Researcher: The surface this antibody Fv covers is a patch of helices and loops, including the C-terminal tail, on a carboxymuconolactone decarboxylase-like domain-containing protein from Desulfovibrionaceae.

Target: MDTQRYTRGLSKLREVDGRAGEEVMAALEPVCPDLARYVVEFGFGDIYSRPGLSLREREIATVAALSALGYALPQLKVHVRAALNVGITPAEIMEVIIQMAAYAGFPATINAALAAGEVLADAGLLPTGEEEKPA

Starting design: VH: QVQLQESGPGLVKPSETLSLTCTVSGGSLDNYFWSWIRQPPGKGLEWIGYIYDGERRRYNPSLKSRVTISVDTSKKQFSLKLSSVTAADTAVYYCAREIVFNKPGEGEIWGQGTMVTVSS VL: QSALTQPASVSGSPGQSITISCTGTSSDVGKLKYVSWYQQHPGKAPKFMIYDADERPSGVSNRFSGSKSGNTASLTISGLQAEDEADYYCSSRTRKGRVAFGGGTKLTVL

Backbone model:
């Protein structure tokens, strides 16, 4: 085990995914501890720690990829929270998902939008783009 | 380190508009609720409203018709305007930064509060 | 009154544990979300004590703990000390993206 990769990975996971990411790792630990370690070391310690893209840019790409896959909705919900954590707005999250209709079709896009909507609703951020007008 | 400071007149005449500014030093304005809370003397805390990310506003329904919250990102300030004030609007007014989701080491940050008295 | 109900007062002796409750009483706050707790000494601004129901910010004693079950959140203070005498408020996000505060609880240390 490379302690530096793990320590860097855990710090990055907390910065990006926050409490939601820690909960996924805790749930995975009793099932497959090696996979939990690979997510921390490789996913966050190596990939997300590369300097070539900002965390904002990485989360846009991750939300797009998970939305288009169509079968990864639980992980999409984790990364919608992560997107908010790194400064992506609710409107931008929906723009990313809408764009996937051109590449993954409407069924996958509708499922992604509804999954993202659950996260946004829990945060008090729905509907997107709408505001209460000043008096 | 992020700090918030309220500023504005401590005395406002009835029927006029109460206007306060919160100056944010340090940190980013992105992805936080920028909130106003008040506390009348001897009473509890009352949420007034927030602005999120420069655009999204939510207000306490009891105040909604009289309240406007805005942000000036270039000055790192957000403001409260409360119109048609009465003596019932006399309170200590606080500004605060509230988080959306938990990240390690982040929590709410409040200003020290400023007393506003509505009186002739 | 408020959509969040707290007892008006609680009391305890030094060294004891006490619990302050915060209950959602309407459909708008019945499912408590992102519950926070605040401590306020007389003449001072509220101090942020607990967030997301059970998380403690840096610098808050581990004698303070939070929990949530159903429509009720709880703040527990163990090893009660005289300095804990204060007003305590809870808050929760509502279904429409607003914030509700509880009415406050005065803690007296005997």
């Amino acid at each position: 085990m490379d302690t530096q990769r793990y320590t860097r990975g855990l710090s990055k996971l907390r910065e990006v995914d926050g409490r939601a990411g820690e909960e996924v790792m805790a749930a995975l630990e009793p099932v497959c501890p090696d996979l939990a370690r690979y997510v921390v070391e490789f996913g966050f310690g190596d990939i997300y720690s590369r300097p070539g893209l900002s965390l904002r840019e990485r989360e846009i790409a991750t939300v797009a990829a998970l939305s288009a896959l169509g079968y990864a909705l639980p992980q999409l919900k984790v990364h919608v929270r992560a997107a908010l954590n790194v400064g992506i707005t609710p409107a931008e999250i929906m723009e990313v998902i809408i764009q996937m209709a051109a590449y993954a079709g409407f069924p996958a896009t509708i499922n992604a939008a509804l999954a993202a909507g659950e996260v946004l609703a829990d945060a008090g951020l729905l509907p997107t783009g709408e505001e209460e007008k000043p008096a | 380190q992020v700090q918030l400071q309220e500023s504005g007149p401590g005395l406002v005449k009835p029927s006029e508009t109460l206007s306060l500014t919160c100056t944010v030093s340090g940190g980013s304005l992105d992805n936080y609720f920028w909130s106003w809370i008040r506390q009348p003397p001897g009473k509890g805390l009352e949420w007034i409203g927030y602005i999120y990310d420069g655009e999204r506003r939510r207000y306490n329904p009891s105040l909604k018709s009289r309240v406007t919250i805005s942000v000036d990102t270039s000055k790192k300030q957000f403001s409260l305007k409360l119109s048609s004030v009465t003596a019932a609007d006399t309170a200590v007014y606080y500004c605060a930064r509230e988080i959306v989701f938990n990240k390690p080491g982040e929590g709410e940050i409040w200003g020290q509060g400023t007393m506003v008295t509505v009186s002739s | 009154q408020s959509a969040l109900t707290q007892p008006a007062s609680v009391s305890g002796s030094p060294g004891q544990s006490i619990t302050i409750s915060c209950t959602g009483t309407s459909s708008d706050v019945g499912k408590l979300k992102y519950v926070s707790w605040y401590q306020q000494h007389p003449g001072k601004a509220p101090k942020f004590m607990i967030y997301d129901a059970d998380e403690r910010p840096s610098g808050v004693s581990n004698r303070f703990s939070g929990s949530k079950s159903g429509n009720t959140a709880s703040l527990t203070i163990s090893g009660l000390q005289a300095e804990d005498e204060a007003d305590y408020y809870c808050s929760s996000r509502t279904r429409k993206g607003r914030v509700a505060f509880g009415g406050g609880t005065k803690l007296t240390v005997l």

Modeller: Every structure and outcome here is a model's prediction, with no binding measurements behind it. H: and L: mark the binder's heavy and light chains, and target residues have no prefix. Numbering runs sequentially along each chain.

Researcher: Is predicted binding impaired by H:R56V/H:K103Q, in CDR-H2 and CDR-H3?

Modeller: No, it's preserved. H:R56 hydrogen-bonds to the target backbone from G124 to P127, while valine keeps only the packing against L125. Glutamine at H:103 largely lets go of N85. The pose shifts and H:Y50 and H:R58 pick up backbone hydrogen bonds, which may compensate. The starting design remains the current lead.

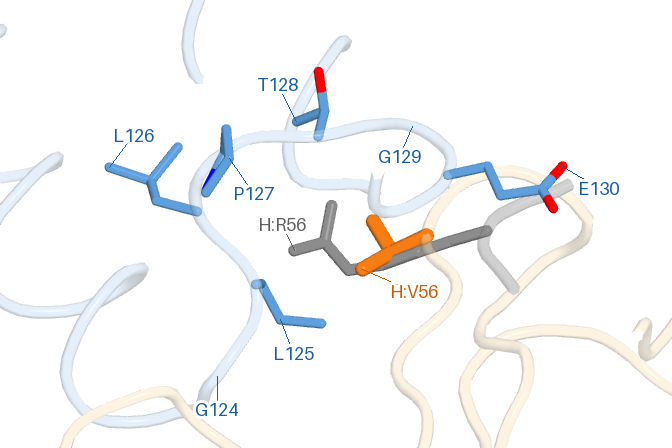
H:R56V beside G124 to E130, with the old side chain gray, the new one orange and target residues blue. In every panel, a dashed line is a polar contact in that particular model; the text counts only contacts that most of the models share.

Researcher: Is it true that H:R56H/H:R57H would leave predicted binding unaffected?

Modeller: Yes, essentially unaffected, so the current lead stays. H:H56 gives up arginine's hydrogen bonds but still rests on L125, and H:H57 settles against E131. Those bonds again look dispensable.

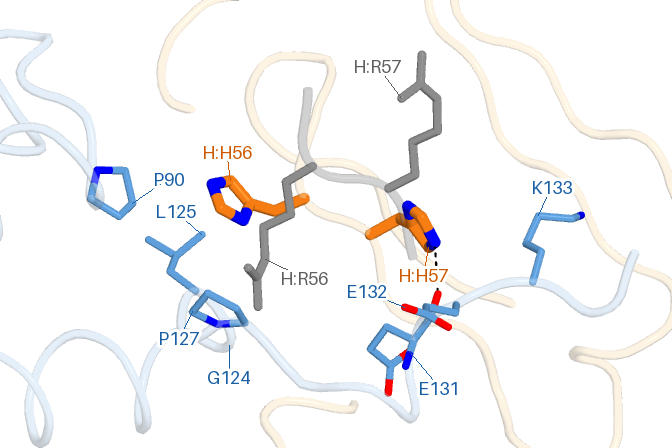
H:R56H/H:R57H near G124, L125, P127 and E131.

Researcher: Is L:E55Q/L:G97Q, in CDR-L2 and CDR-L3, expected to increase affinity?

Modeller: No; a decrease is expected, and the pair is dropped. Glutamine lacks the charge for L:E55's salt bridge to R19, and at L:97 it adds bulk near G124. The model cannot place this variant reliably, so the cause is unclear.

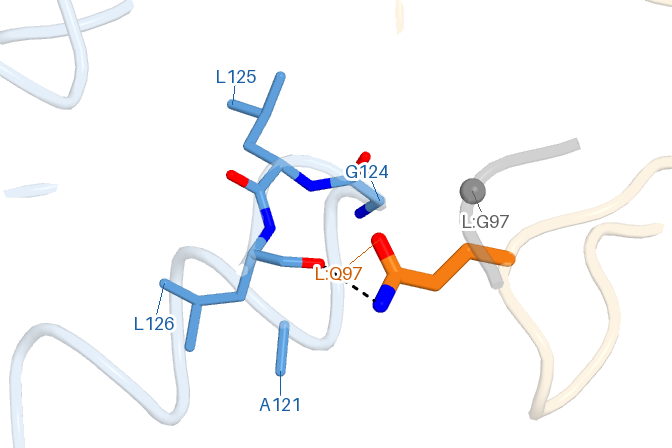
L:G97Q near A121, G124, L125 and L126.

Researcher: Any predicted binding penalty from H:R56V/H:I99Q?

Modeller: None; it's a bonus, and this becomes the current lead. Valine stays against L125, and the pose shifts so that H:E55 and H:R57 pair backbone to backbone with G129. H:99, in CDR-H3, has no lasting target contact before or after. Since H:R56V also appeared in a neutral step, the glutamine may help indirectly, perhaps through loop shape.

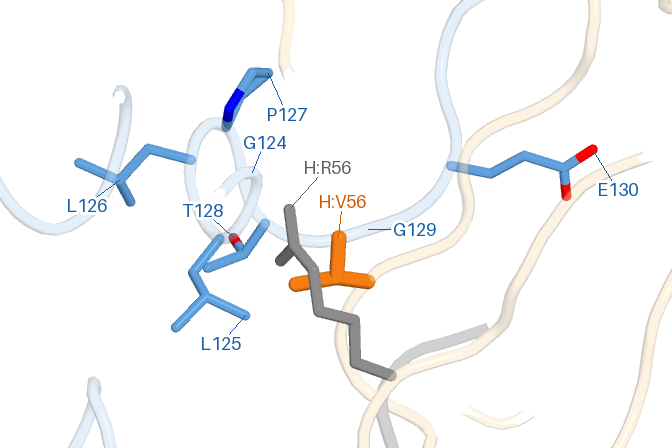
H:R56V beside the target stretch from G124 to E130.

Researcher: Is predicted binding impaired by H:L29F/H:F33A/H:Y52F/H:V100L, across the heavy-chain loops?

Modeller: Yes, impaired, so we discard them. Alanine loses the contact that H:F33's ring makes with L125, and the pairing with G129 goes too. H:F52 and H:L100 keep their predecessors' packing, and H:29 stays off the target. The missing ring is a plausible cause, though it isn't isolated.

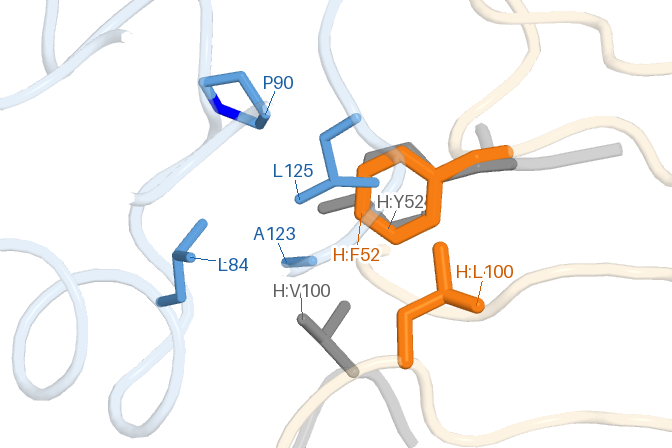
H:Y52F and H:V100L among L84, P90, A123 and L125.

Researcher: Is it true that H:K103I/L:V35L/L:E55R/L:P57A would leave predicted binding unaffected?

Modeller: No, it would rise, and all of these enter the current lead. Isoleucine packs against N85, which lysine was only grazing, and H:P104 regains R14. L:R55 trades the salt bridge to R19 for one to E22, despite lying near R19's like charge. L:35 and L:57 have no stable target contact. No single edit can take the credit.

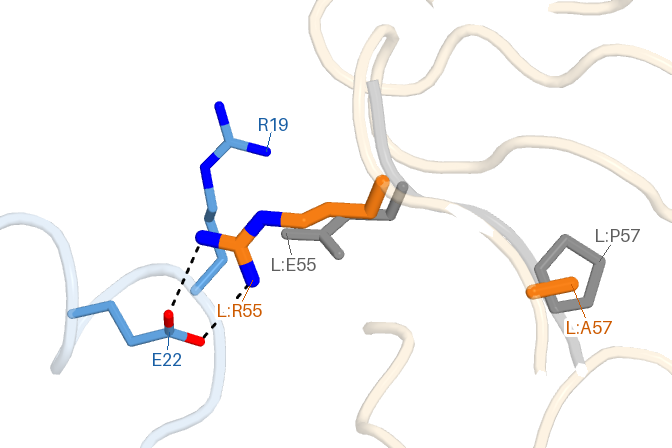
L:E55R and L:P57A with R19 and E22.

Researcher: Is L:Y34L/L:D52N, in CDR-L1 and CDR-L2, expected to increase affinity?

Modeller: No; a large decrease is expected, with no dependable pose, so neither is kept. L:Y34 hydrogen-bonds to R81 and D122, which leucine's side chain cannot do. L:D52 bonds to R19 through its backbone, which asparagine could retain, so I suspect the tyrosine more.

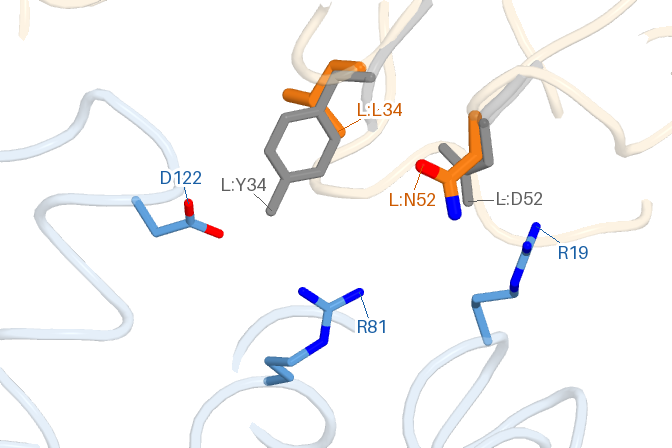
L:Y34L/L:D52N laid onto the earlier design's pose, with R19, R81 and D122.

Researcher: Any predicted binding penalty from H:N31G/H:Y52F/H:D53L/L:R55E?

Modeller: None, and no bonus either; the current lead holds. Glycine gives up H:N31's hydrogen bond to the L84 backbone, while H:F52 reaches L84 and H:L53 packs against G87 and T89. L:E55 restores the R19 salt bridge in place of the E22 one. CDR-H3 loses some packing, so gains and losses may cancel.

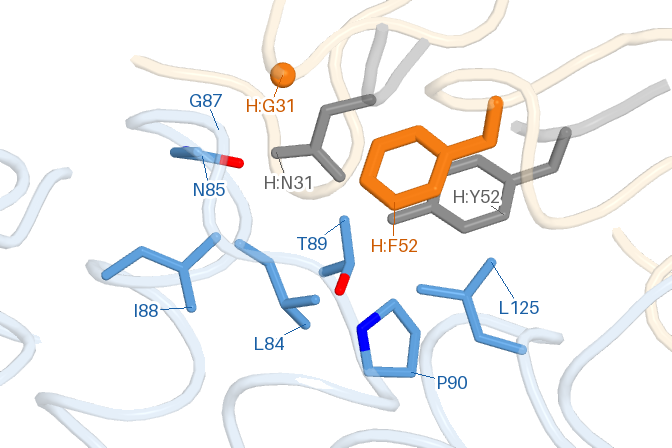
H:Y52F and H:N31G near L84, G87, P90 and L125.

Researcher: Is predicted binding impaired by H:N31I/H:Y52E/H:R58Q/L:D54W?

Modeller: Yes, severely, and the set is rejected. With no trustworthy pose, I can only reason from the old contacts. Glutamate puts a charge where H:Y52 meets nonpolar P90 and L125, and tryptophan removes L:D54's salt bridge to R19. Backbone bonds from H:N31 to L84 and from H:R58 to G124 and P127 are also at risk.

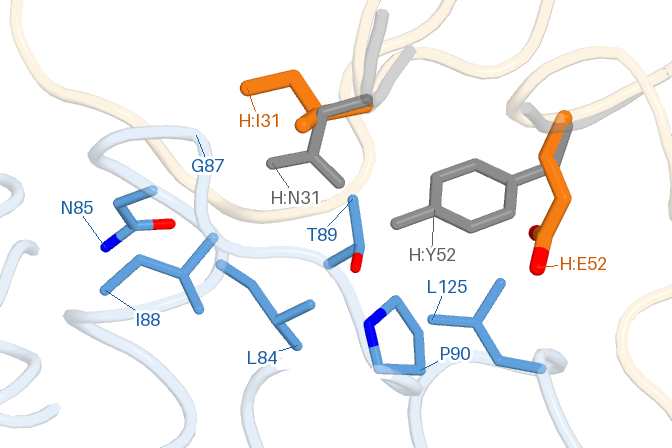
H:N31I and H:Y52E laid onto the earlier design's pose, near L84, G87, P90 and L125.

Researcher: Is it true that H:F33A/H:D53Q would leave predicted binding unaffected?

Modeller: No, it would drop, so they aren't adopted. Glutamine packs against T89, which aspartate only brushed, but alanine again loses L125. H:F101 gains L125 and leaves R81, and L:Y34 loses D122. Both variants with H:F33A fare worse, suggesting that the ring matters.

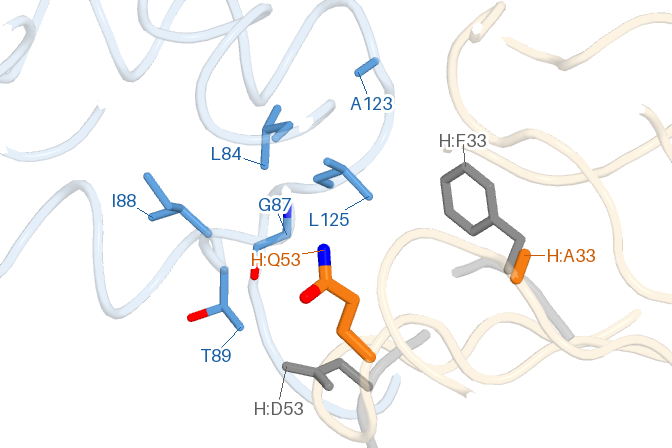
H:D53Q and H:F33A near L84, G87, T89 and L125.

Researcher: Is H:D53Q/L:V99I expected to increase affinity?

Modeller: No; a decrease is expected, and the current lead stands. H:Q53 gains a hydrogen bond to the G87 backbone and packs against T89, while L:99 stays off the target. Elsewhere H:P104 loses R14 and L:K33 nears the like charge of R81. The contacts don't clearly explain the drop.

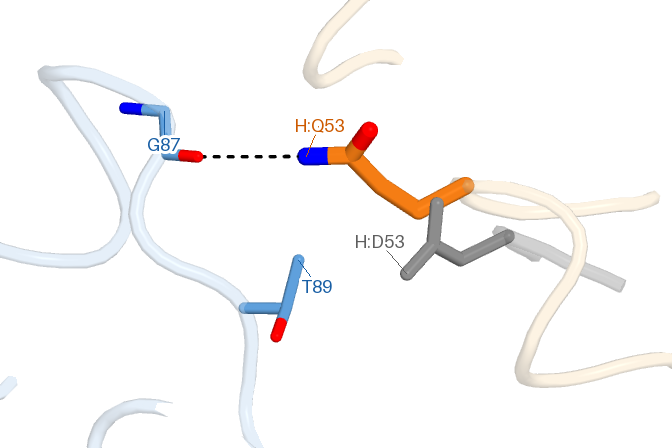
H:D53Q with G87 and T89.

Researcher: Any predicted binding penalty from H:V56R/L:K33Y?

Modeller: Yes, a heavy penalty, with no convincing pose, so both are left out. Arginine replaces a valine that only skims G124, L125 and T128, and tyrosine removes L:K33's salt bridge to D122. The starting design accommodated H:R56, which makes the lost lysine the likelier cause.

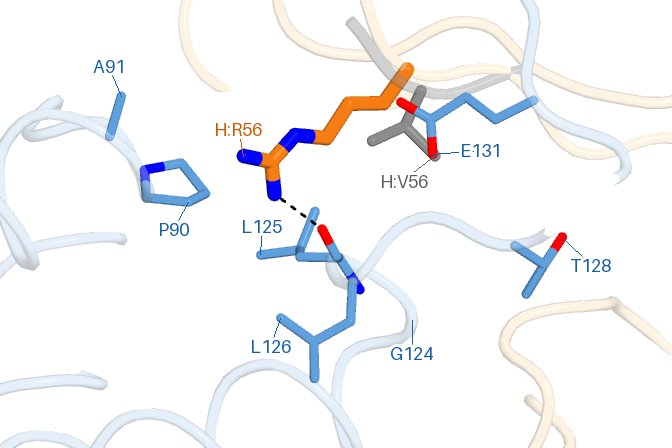
H:V56R near G124, L125, L126 and T128.

Researcher: Is predicted binding impaired by H:Y52I/H:R57G?

Modeller: Yes, greatly, so we keep neither. Isoleucine loses P90 and scarcely reaches L125, probably because it cannot cover what a flat ring does. H:57 has little contact either way, but glycine may loosen CDR-H2: H:R58 loses P127, and both it and H:Y59 lose E131.

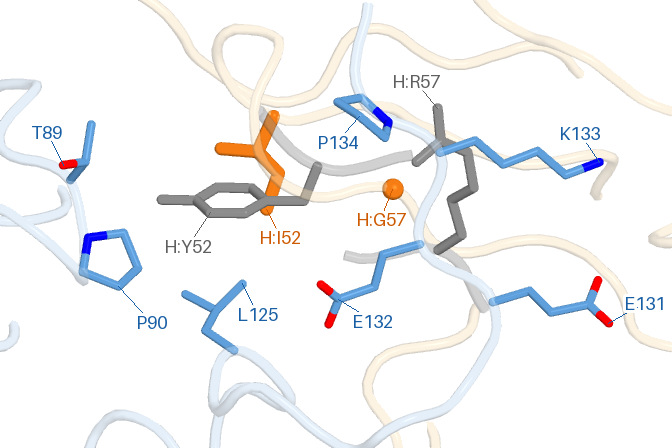
H:R57G/H:Y52I near P90, L125, E131 and E132.

Researcher: Is it true that H:R58N/L:R98Y would leave predicted binding unaffected?

Modeller: No, it would drop sharply, leaving the pose uncertain and the current lead unchanged. H:R58 donates hydrogen bonds to the G124 and P127 backbone, and asparagine may be too short for that. L:R98 merely grazes E131, though both edits remove positive charge near the acidic tail.

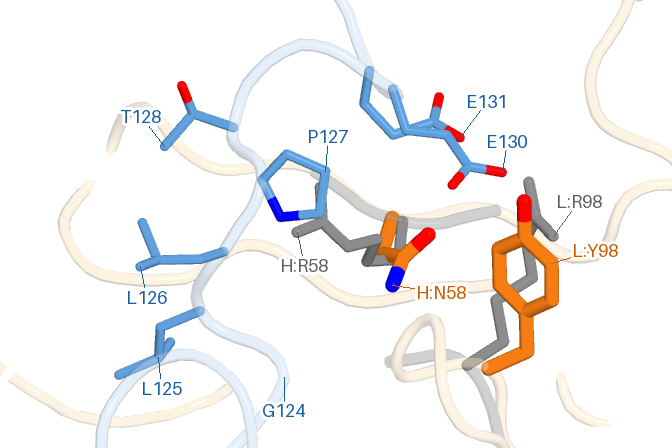
H:R58N/L:R98Y laid onto the earlier design's pose, with G124, P127, E130 and E131.

Researcher: Is H:Y50T/H:V56R expected to increase affinity?

Modeller: No; a decrease is expected, so these aren't carried forward. H:R56 regains backbone bonds to G124 and L125, but H:R58 loses G124, so the arginines may compete. Threonine also gives up H:Y50's faint contact with G124.

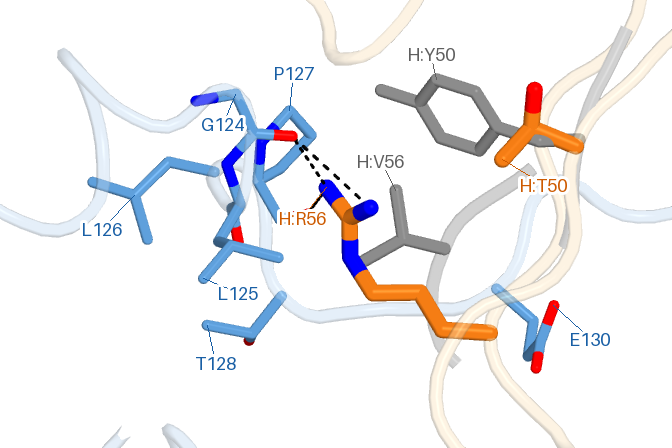
H:V56R/H:Y50T beside G124, L125, L126 and P127.

Researcher: Any predicted binding penalty from H:N31G/H:D53Q?

Modeller: None; it's a large bonus, and this is now the current lead. Glycine gives up H:N31's bond to L84, and H:Y52 now hydrogen-bonds to the L84 and I88 backbone, leaving P90. H:Q53 bonds to the G87 backbone and packs against G87 and T89, while H:V100 meets L84. Neither edit brought a gain in its earlier combinations, so they may cooperate, with glycine making room for tyrosine and glutamine to engage this loop.

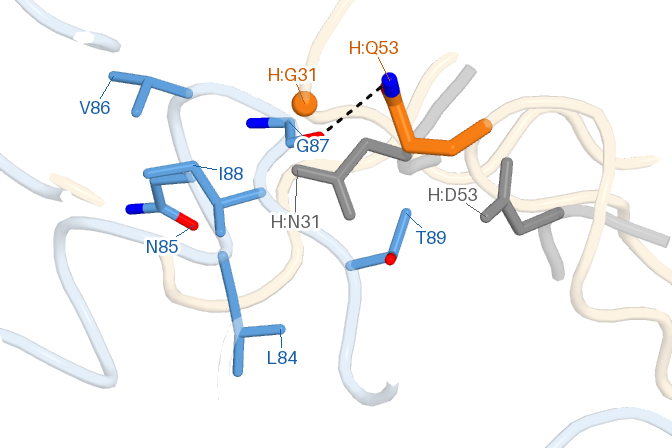
H:N31G/H:D53Q along the target stretch from L84 to T89.

Researcher: Is predicted binding impaired by H:D30S/L:R95T, in CDR-H1 and CDR-L3?

Modeller: No, it's preserved, and the current lead stays. Either residue at H:30 only brushes N85 to G87, and L:95 has no persistent contact. L:Y34 gains a hydrogen bond to D122 without a clear benefit.

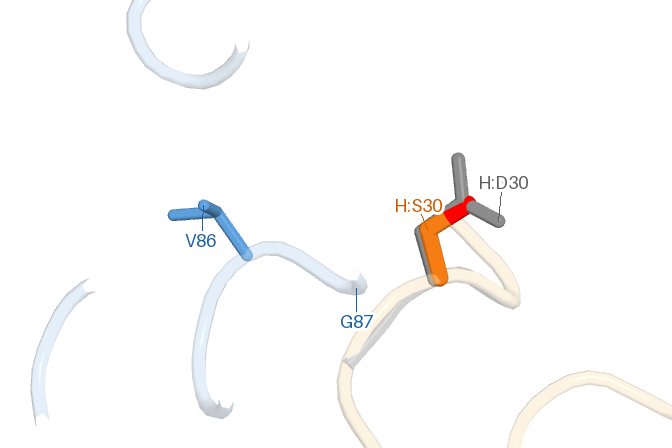
H:D30S near V86 and G87.

Researcher: Which design comes out best?

Modeller: The one carrying H:N31G/H:D53Q/H:R56V/H:I99Q/H:K103I/L:V35L/L:E55R/L:P57A. It is predicted to bind far better than the start, with a confidently modelled interface.

Final design: VH: QVQLQESGPGLVKPSETLSLTCTVSGGSLDGYFWSWIRQPPGKGLEWIGYIYQGEVRRYNPSLKSRVTISVDTSKKQFSLKLSSVTAADTAVYYCAREQVFNIPGEGEIWGQGTMVTVSS VL: QSALTQPASVSGSPGQSITISCTGTSSDVGKLKYLSWYQQHPGKAPKFMIYDADRRASGVSNRFSGSKSGNTASLTISGLQAEDEADYYCSSRTRKGRVAFGGGTKLTVL

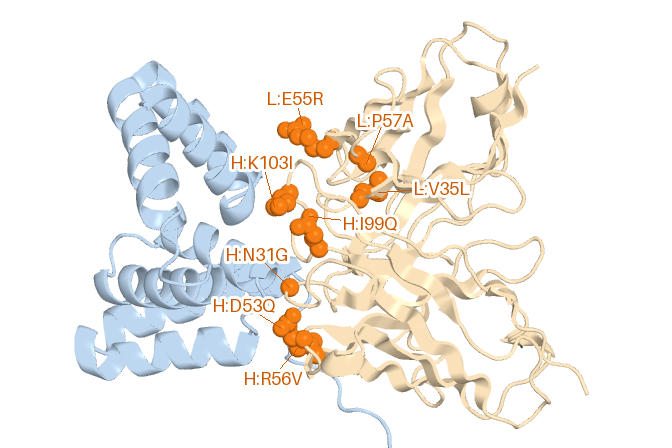
The final complex, with the target pale blue, the binder pale orange and side chains that differ from the start as orange spheres.

Researcher: What does this target want from a binder?

Modeller: The predictions favor nonpolar cover for L84 and L125, from rings at H:33 and H:52 and valines at H:56 and H:100. They favor hydrogen-bond donors facing exposed backbone: H:Y52 for L84 and I88, H:Q53 for G87 with glycine at H:31, and H:R58 for G124 and P127. In CDR-H3, H:F101 lies against R81, V119, D122 and A123, and H:I103 against E15 and G18. The light chain supplies polar partners: L:K33 for D122, L:Y34 for R81 and L:D54 for R19, while L:55 tolerates either charge.

They disfavor removing the ring at H:33 or H:52, shortening H:R58, or replacing those light-chain partners. Each of these warnings comes from combined edits, so the role of any one residue remains an inference.